# Editing a minibinder against a bacterial GNAT acetyltransferase

The site on this bacterial acetyltransferase (GNAT) domain-containing protein poses a problem of mixed chemistry. Its helices, strands and loops present acidic and basic side chains alongside aromatic and aliphatic ones. A binder has to cover nonpolar surface while compensating any charged groups that it takes away from water.

Target sequence: MMIYRELYLDEINPELFSNFQRRQNVTKCFRKVDGEWLIKDIAFVDDWAEQEYEELNEYLKNTITTNGLVVGAFVDGKLKGFASIEATLFGKHNQYMDLSNIHVSQDLRGKGIGKELFQRAKAYAKKHGAQKLYISAHSAIESQAFYRAMGCVEAEEYSKEHVEKEPCDCQLECRL

Starting minibinder, 68 residues: DDVEALIRRLAERSLERSGRKARLPKDGYSKQFLYALIHDALEYGDIPLTEASKEAILAVVRKAPFSR

This is the structural model for those sequences.
């Protein structure tokens, strides 16, 4: 049984992710070279370990305590997807809210969970005054295909903070 | 021989190729970024890697955080 719901501060703990697999086998990535987006054979595995989950727990607690949203997808009571949206509006016209996390556990991908989480993030952002979601998105071709399917395009105004934190990310936006 | 200086040079060249006007990460590099730098070095060859320097970078990769 699948349930989507908001997470509360006291739920953000190590046990929350005990059945979650943030693992992505990356084979090809988009890279911008001389103004053109090219697909490069850059291969690696993203596979979160204890450190990444500890950092994630602290990040999600901060999202909640700063009045953002954390939404979870639960399958048989186990967290299998989540997204986080930061409350702060930013950009020259305060047009953006940041979709700071969206992940689906490796064992549950391809079941529409990511789409539902993205749609809920959009609804939250629209309710709270944003005109667009901002996504600093993983450059892997599978990730980019997901965001393209959700209606994302290259951001018109790049976030300096995101670009400096993760230069390989593709800076995307989605109209609400 | 300073692996950190080598990584910085690779990263600066990567940003130049992308046309970005952003500064380098101040808090270290993700595994994703470091793998991309190794790829760029091998593809372009303007900053050559030895087997020793590649292994030194891979040691940094093993300790680096995964991207979010």
């Amino acid at each position: 049984m699948m349930i989507y719901r908001e997470l509360y501060l006291d739920e953000i703990n190590p046990e929350l992710f005990s059945n979650f697999q943030r693992r992505q086998n990356v084979t090809k990535c988009f890279r911008k070279v001389d103004g053109e987006w090219l697909i490069k054979d850059i291969a690696f595995v993203d596979d979160w370990a204890e450190q990444e989950y500890e950092e994630l727990n602290e990040y999600l607690k901060n999202t909640i305590t700063t009045n953002g949203l954390v939404v979870g997808a639960f399958v048989d009571g186990k967290l299998k997807g989540f997204a986080s949206i930061e409350a702060t509006l930013f950009g020259k016209h305060n047009q953006y809210m940041d979709l700071s996390n969206i992940h689906v556990s490796q064992d549950l991908r391809g079941k529409g969970i990511g789409k539902e989480l993205f749609q809920r993030a959009k609804a939250y952002a629209k309710k709270h005054g944003a005109q667009k979601l901002y996504i600093s998105a993983h450059s892997a071709i599978e990730s980019q295909a997901f965001y393209r399917a959700m209606g994302c395009v290259e951001a018109e105004e790049y976030s300096k903070e995101h670009v400096e934190k993760e230069p390989c990310d593709c800076q995307l936006e989605c109209r609400l | 021989d300073d692996v950190e200086a080598l990584i910085r040079r690779l990263a600066e060249r990567s940003l130049e190729r992308s046309g970005r006007k952003a500064r380098l990460p101040k808090d270290g590099y993700s595994k994703q970024f470091l793998y991309a730098l190794i790829h760029d070095a091998l593809e372009y060859g303007d900053i050559p890697l030895t087997e020793a320097s590649k292994e030194a970078i891979l040691a940094v990769v093993r300790k680096a955080p995964f991207s979010r």

All structures and outcomes described here are computed predictions, and none is a laboratory measurement. The binder meets the target with its first two helices, the loop between them and its C-terminal tail. Each variant is made from the working design, meaning the best so far, and is compared with it.

## D40Y

Putting tyrosine in place of the binder's D40 is predicted to destabilize the complex severely. In the starting design, this helix 2 aspartate forms a salt bridge with the target's R31. Tyrosine removes the charge and adds a large ring, and either change could be responsible. The variant cannot be placed reliably on the target, so its new contacts are unknown. We keep the starting design.

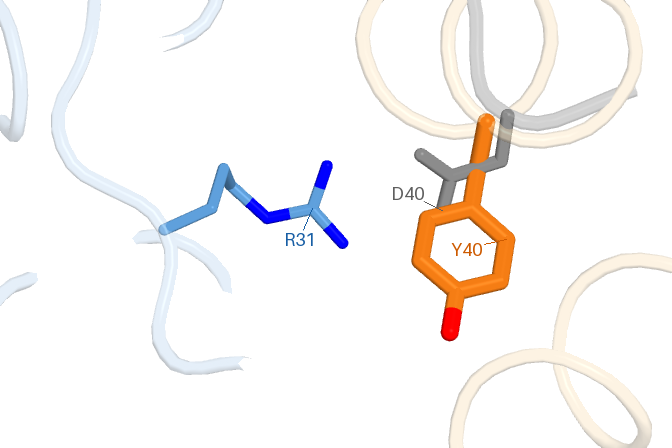
D40Y near the target's R31, with the variant laid onto the earlier design's pose, the old side chain in gray, the new one in orange and the target's residues in blue. In every panel, a dashed line is a polar contact in that particular model; the text follows the consensus of the predictions, so the two can differ.

## D40N

With D40N, the modelled interaction gets much weaker. Asparagine is nearly the same size as aspartate but cannot form the salt bridge to the target's R31, and again the binding mode is uncertain. Bulk alone therefore cannot explain both results, and the likelier reading is that the starting design depends on the carboxylate. D40 stays.

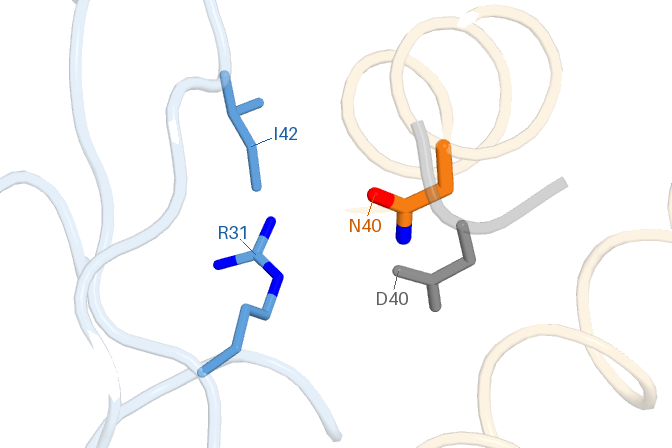
D40N beside the target's R31 and I42.

## R17A

Trimming R17 in the binder's first helix to alanine is predicted to be very damaging. Its contact with the target's D34 is a hydrogen bond between backbones, which alanine could in principle retain. Yet the variant has no dependable position on the target. The contacts do not explain this loss, and we drop the edit.

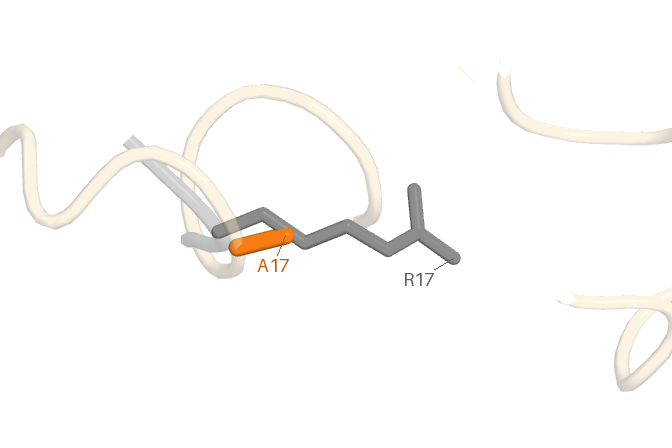
R17A, with no target residue near enough to be drawn.

## Q32R

Q32R, in binder helix 2, is predicted to strengthen binding. The glutamine lies against the target's F44 and C168 and hydrogen bonds to S139 and E166. Arginine gives up those hydrogen bonds, rests against F44, H138 and E166, and forms salt bridges with the target's D46 and D169. Elsewhere, the binder's E43 settles against the target's K40, and binder S67 gains a hydrogen bond to target E166.

Arginine seems well matched to this spot, with a hydrocarbon stem suited to aromatic neighbors and a positive tip that reaches the acids. That apparently outweighs its closeness to the target's R22, which is also positive. Q32R joins the working design.

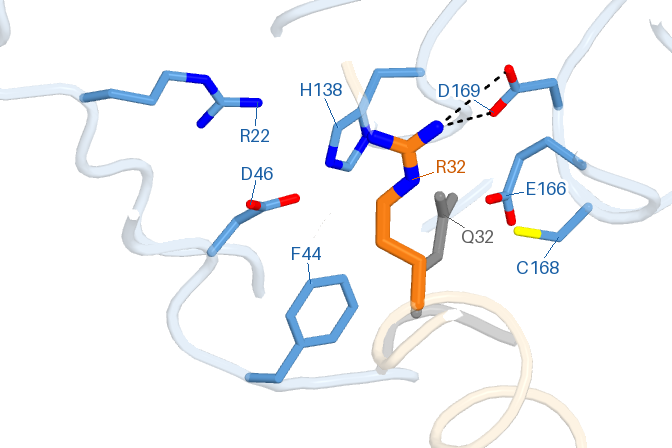
Q32R among the target's R22, F44, D46, H138, E166, C168 and D169.

## L15D

Aspartate at L15, in binder helix 1, is predicted to weaken binding greatly. The leucine only grazes the target's P167, and the aspartate makes no lasting contact, but the binder shifts on the target. Its S14 loses a hydrogen bond to target R31, while its P25 and R32 come away from target P167 and F44, respectively. New packing by binder R20, A36 and H39 does not compensate. Leucine may help hold the binder's own helices in position, a job that a short, charged side chain would do poorly. L15 is retained.

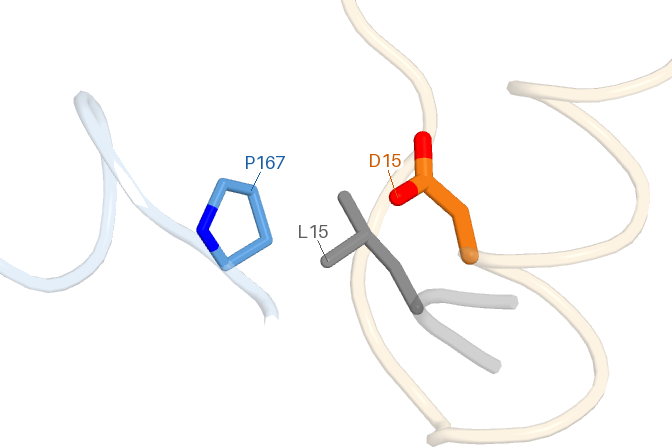
L15D and the target's P167.

## A36V

The helix 2 edit A36V is predicted to stabilize the complex. Alanine scarcely reaches the target's R31 and I42, whereas valine sits against R31 and C168, probably filling space that a methyl group leaves open. The binder's R20 also gains packing with target V163, and its R32 with target D46.

The salt bridge from binder D40 to target R31 disappears, so this particular pairing does not seem essential in every background. V36 is carried forward with R32.

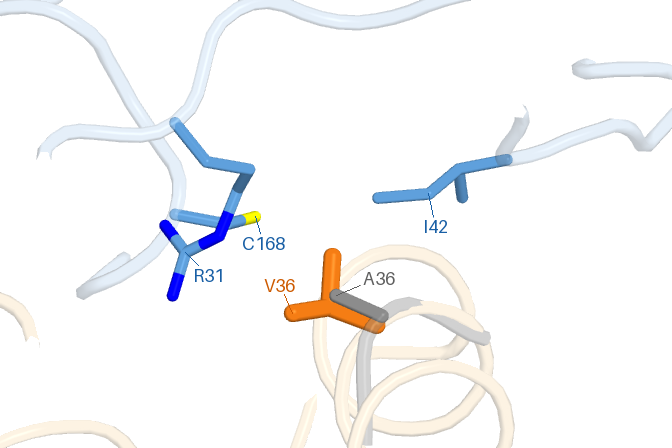
A36V with the target's R31, I42 and C168.

## R32E

Reversing the charge with R32E is predicted to be highly harmful. In the working design, the binder's R32 pairs with the target's D46, E166 and D169. Glutamate still touches F44, but it forfeits those salt bridges and puts a negative charge near D46. Binder S67 also loses its hydrogen bond to target E166. The result supports charge matching as the source of arginine's advantage, and R32 stays.

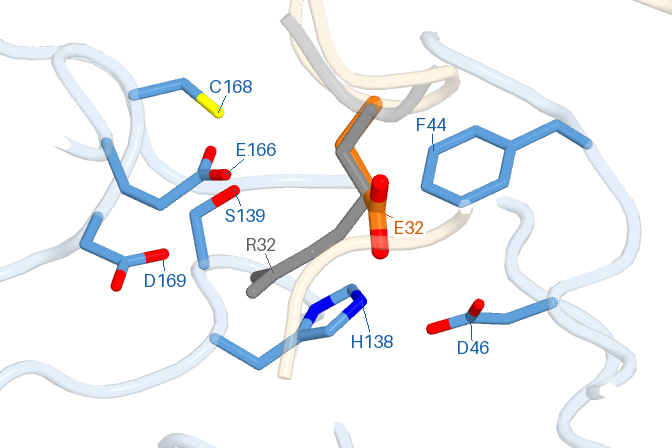
R32E surrounded by the target's F44, D46, H138, S139, E166, C168 and D169.

## R17G

The modelled interaction becomes far weaker when the binder's R17 is changed to glycine. No trustworthy arrangement of the complex emerges, so the fate of the backbone hydrogen bond to target D34 is unknown. Glycine can loosen a helix, but alanine favors helices and also fares badly here. That suggests a role for the arginine side chain itself, although the contacts do not reveal one. We keep R17.

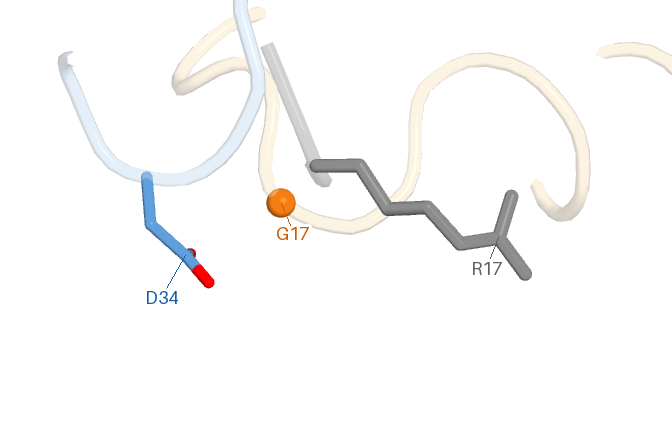
R17G next to the target's D34.

## R32Y

Tyrosine at binder position 32 is predicted to weaken binding, though less drastically than glutamate. Its ring fits against the target's F44, H138, E166 and C168, and it hydrogen bonds to S139 and the C168 backbone. Arginine's salt bridges to D46, E166 and D169 are gone, however. Packing and neutral hydrogen bonds appear to be an incomplete substitute for positive charge in so acidic a setting. The working design is unchanged.

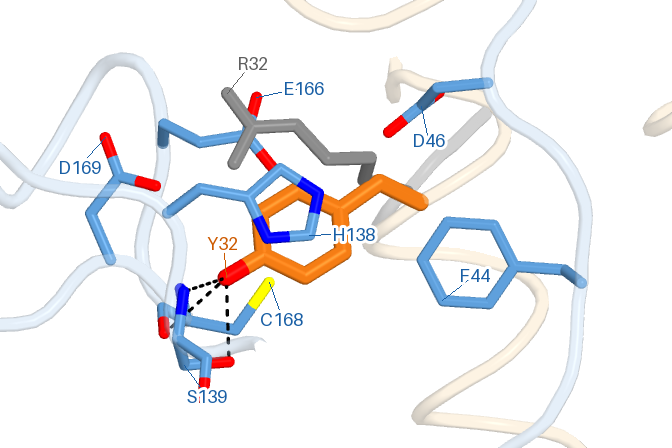
R32Y amid the target's F44, D46, H138, S139, E166, C168 and D169.

## A22H

A22H, in the loop after binder helix 1, is predicted to be tolerated, with no real gain. Histidine keeps alanine's contact with the target's V163 and extends to K160, while binder V36 loses touch with target C168. These changes may simply offset each other, and the edit is not carried forward.

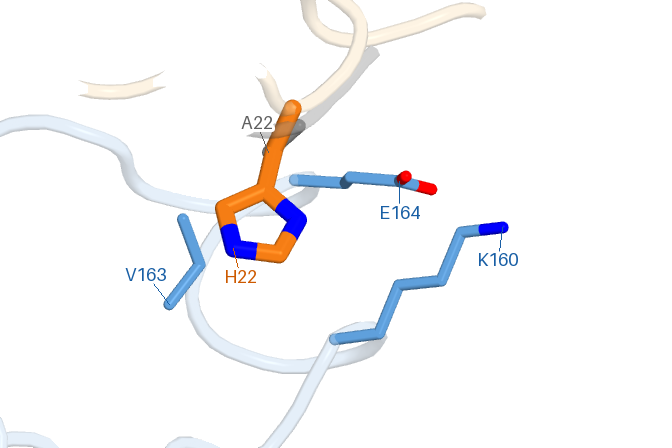
A22H alongside the target's K160, V163 and E164.

## K63R

Swapping K63 for arginine in binder helix 3 leaves predicted binding about the same. Lysine only brushes the target's Q51, and arginine finds no persistent partner. Preserving the charge at such a peripheral position plausibly changes little. K63 remains.

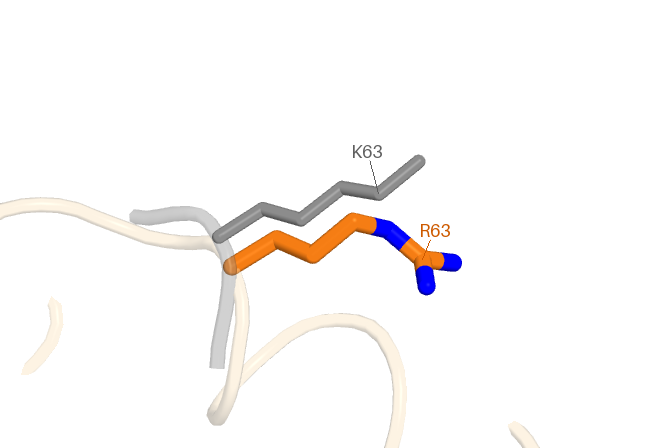
K63R, with no target residue within drawing distance.

## H39I

H39I is predicted to destabilize the complex sharply. The histidine, in binder helix 2, lies against the target's K40 and I42; with isoleucine, the binder's placement is too uncertain to read contacts from. A branched aliphatic side chain may be a poor replacement for a flat, polar ring, but this variant cannot separate shape from polarity. We retain H39.

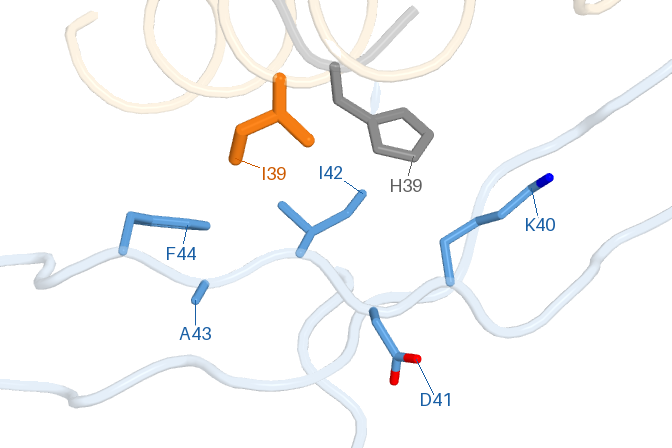
H39I by the target's K40, D41, I42, A43 and F44.

## L15Y

Enlarging the binder's L15 to tyrosine is predicted to be strongly damaging. Leucine now rests on the target's P167, and so does tyrosine, so the differences lie elsewhere. Binder R20 loses its hydrogen bond to the backbone of target D169, and binder V36 parts from target C168. The binder's F66 trades target F44 for W48, and its D40 regains the salt bridge to R31.

Together with L15D, this suggests that position 15 needs a nonpolar side chain of about leucine's size to keep the surrounding interface aligned. Leucine stays.

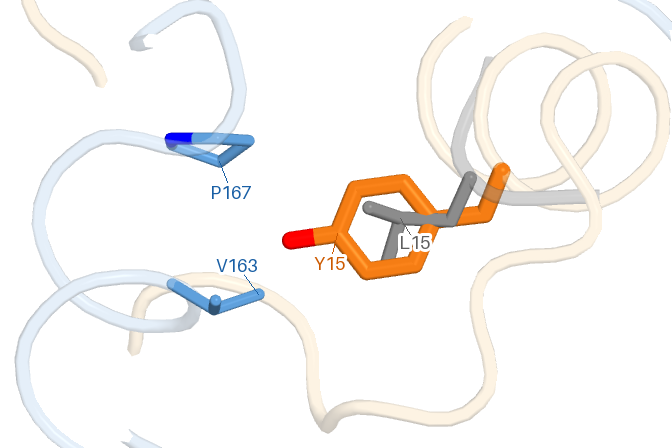
L15Y near the target's V163 and P167.

## R20L

Leucine in place of R20, in the loop after binder helix 1, is predicted to be advantageous. Arginine leans on the target's V163 and hydrogen bonds to the backbone of P167 and D169. Leucine cannot make those bonds, but it nestles against both Y158 and V163. Nearby, binder R17 gains contact with target V33, and binder S18 forms hydrogen bonds to target R31 and the K32 backbone.

Leucine probably covers this nonpolar patch without the cost of stripping water from a charge, and the added helix 1 contacts may contribute too. L20 enters the working design alongside R32 and V36.

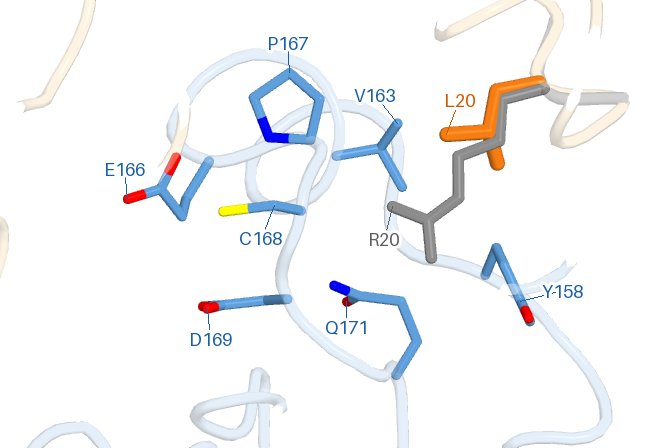
R20L with the target's Y158, V163, E166, P167, C168, D169 and Q171.

## Y35H

The modelled interaction is essentially unchanged by Y35H in binder helix 2. Both side chains lie against the target's F44, so a smaller ring seems sufficient and the tyrosine hydroxyl dispensable. With nothing gained, Y35 stays.

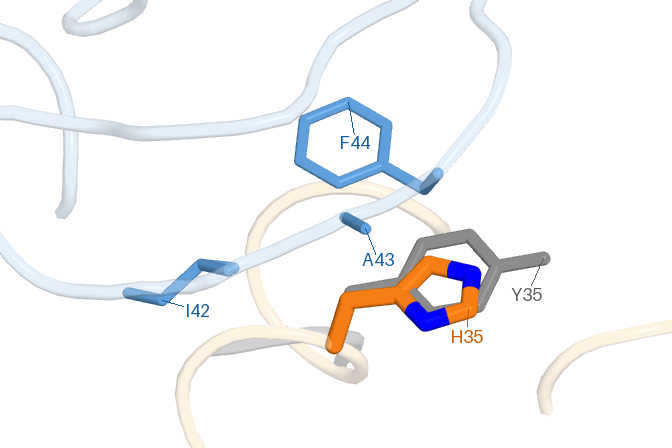
Y35H beside the target's I42, A43 and F44.

## E51D

Shortening E51 to aspartate in binder helix 3 is predicted to be harmless, though no help. The charge is conserved and neither residue engages the target consistently, which likely accounts for the result. The edit is not adopted.

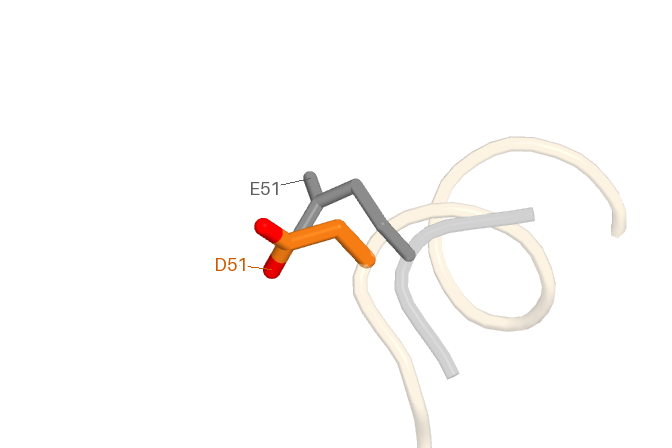
E51D, with no target residue close enough to show.

## A59E

With A59E, also in binder helix 3, predicted binding holds about level. Neither alanine nor glutamate makes sustained contact with the target, and the added charge presumably remains in solvent. We keep A59.

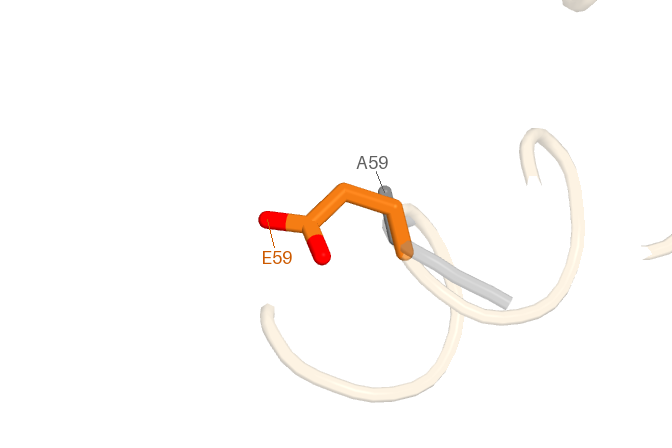
A59E, with no neighboring target residue to display.

## Q32R + A36V + R20L

The best design overall carries Q32R + A36V + R20L. It is predicted to bind much more strongly than the starting design, and its interface is modelled with confidence.

Final sequence: DDVEALIRRLAERSLERSGLKARLPKDGYSKRFLYVLIHDALEYGDIPLTEASKEAILAVVRKAPFSR

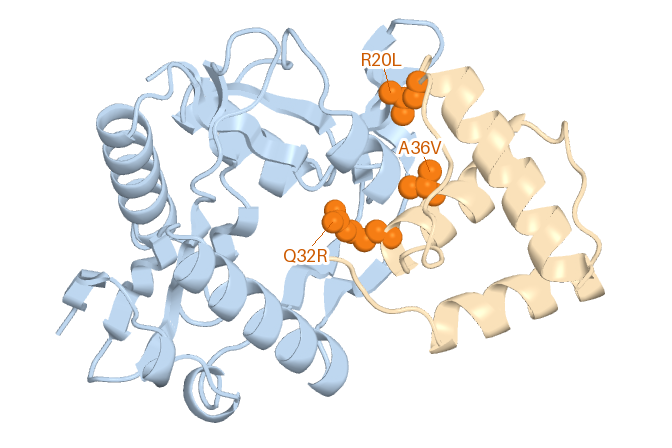
The whole final complex, with the target in pale blue, the binder in pale orange and the side chains changed by Q32R + A36V + R20L as orange spheres.

## What this target wants from a binder

The predictions favor a long, positive side chain at binder position 32, where it can lie against the target's F44 and H138 and reach D46 and D169. Glutamine and tyrosine do less well, and glutamate does far worse. They also favor modest aliphatic side chains: valine at position 36, against the target's R31, I42 and C168, and leucine at position 20, against its Y158 and V163.

Around these, the models prefer to keep the binder's L15, R17, H39 and D40. The changes to avoid are an acid or a large ring at 15, truncation at 17, isoleucine at 39 and loss of the carboxylate at 40. Position 35 accepts either ring tried, position 22 accepts histidine, and the helix 3 edits make little difference. Binder F33, against target P167 and C168, and F66, against W48 and its acidic neighbors, also sit in the interface, but no variant tests them.

Overall, the predictions favor matching each side chain to its own patch of this mixed surface, while preserving residues such as L15 and R17, whose importance is easy to underestimate from their contacts.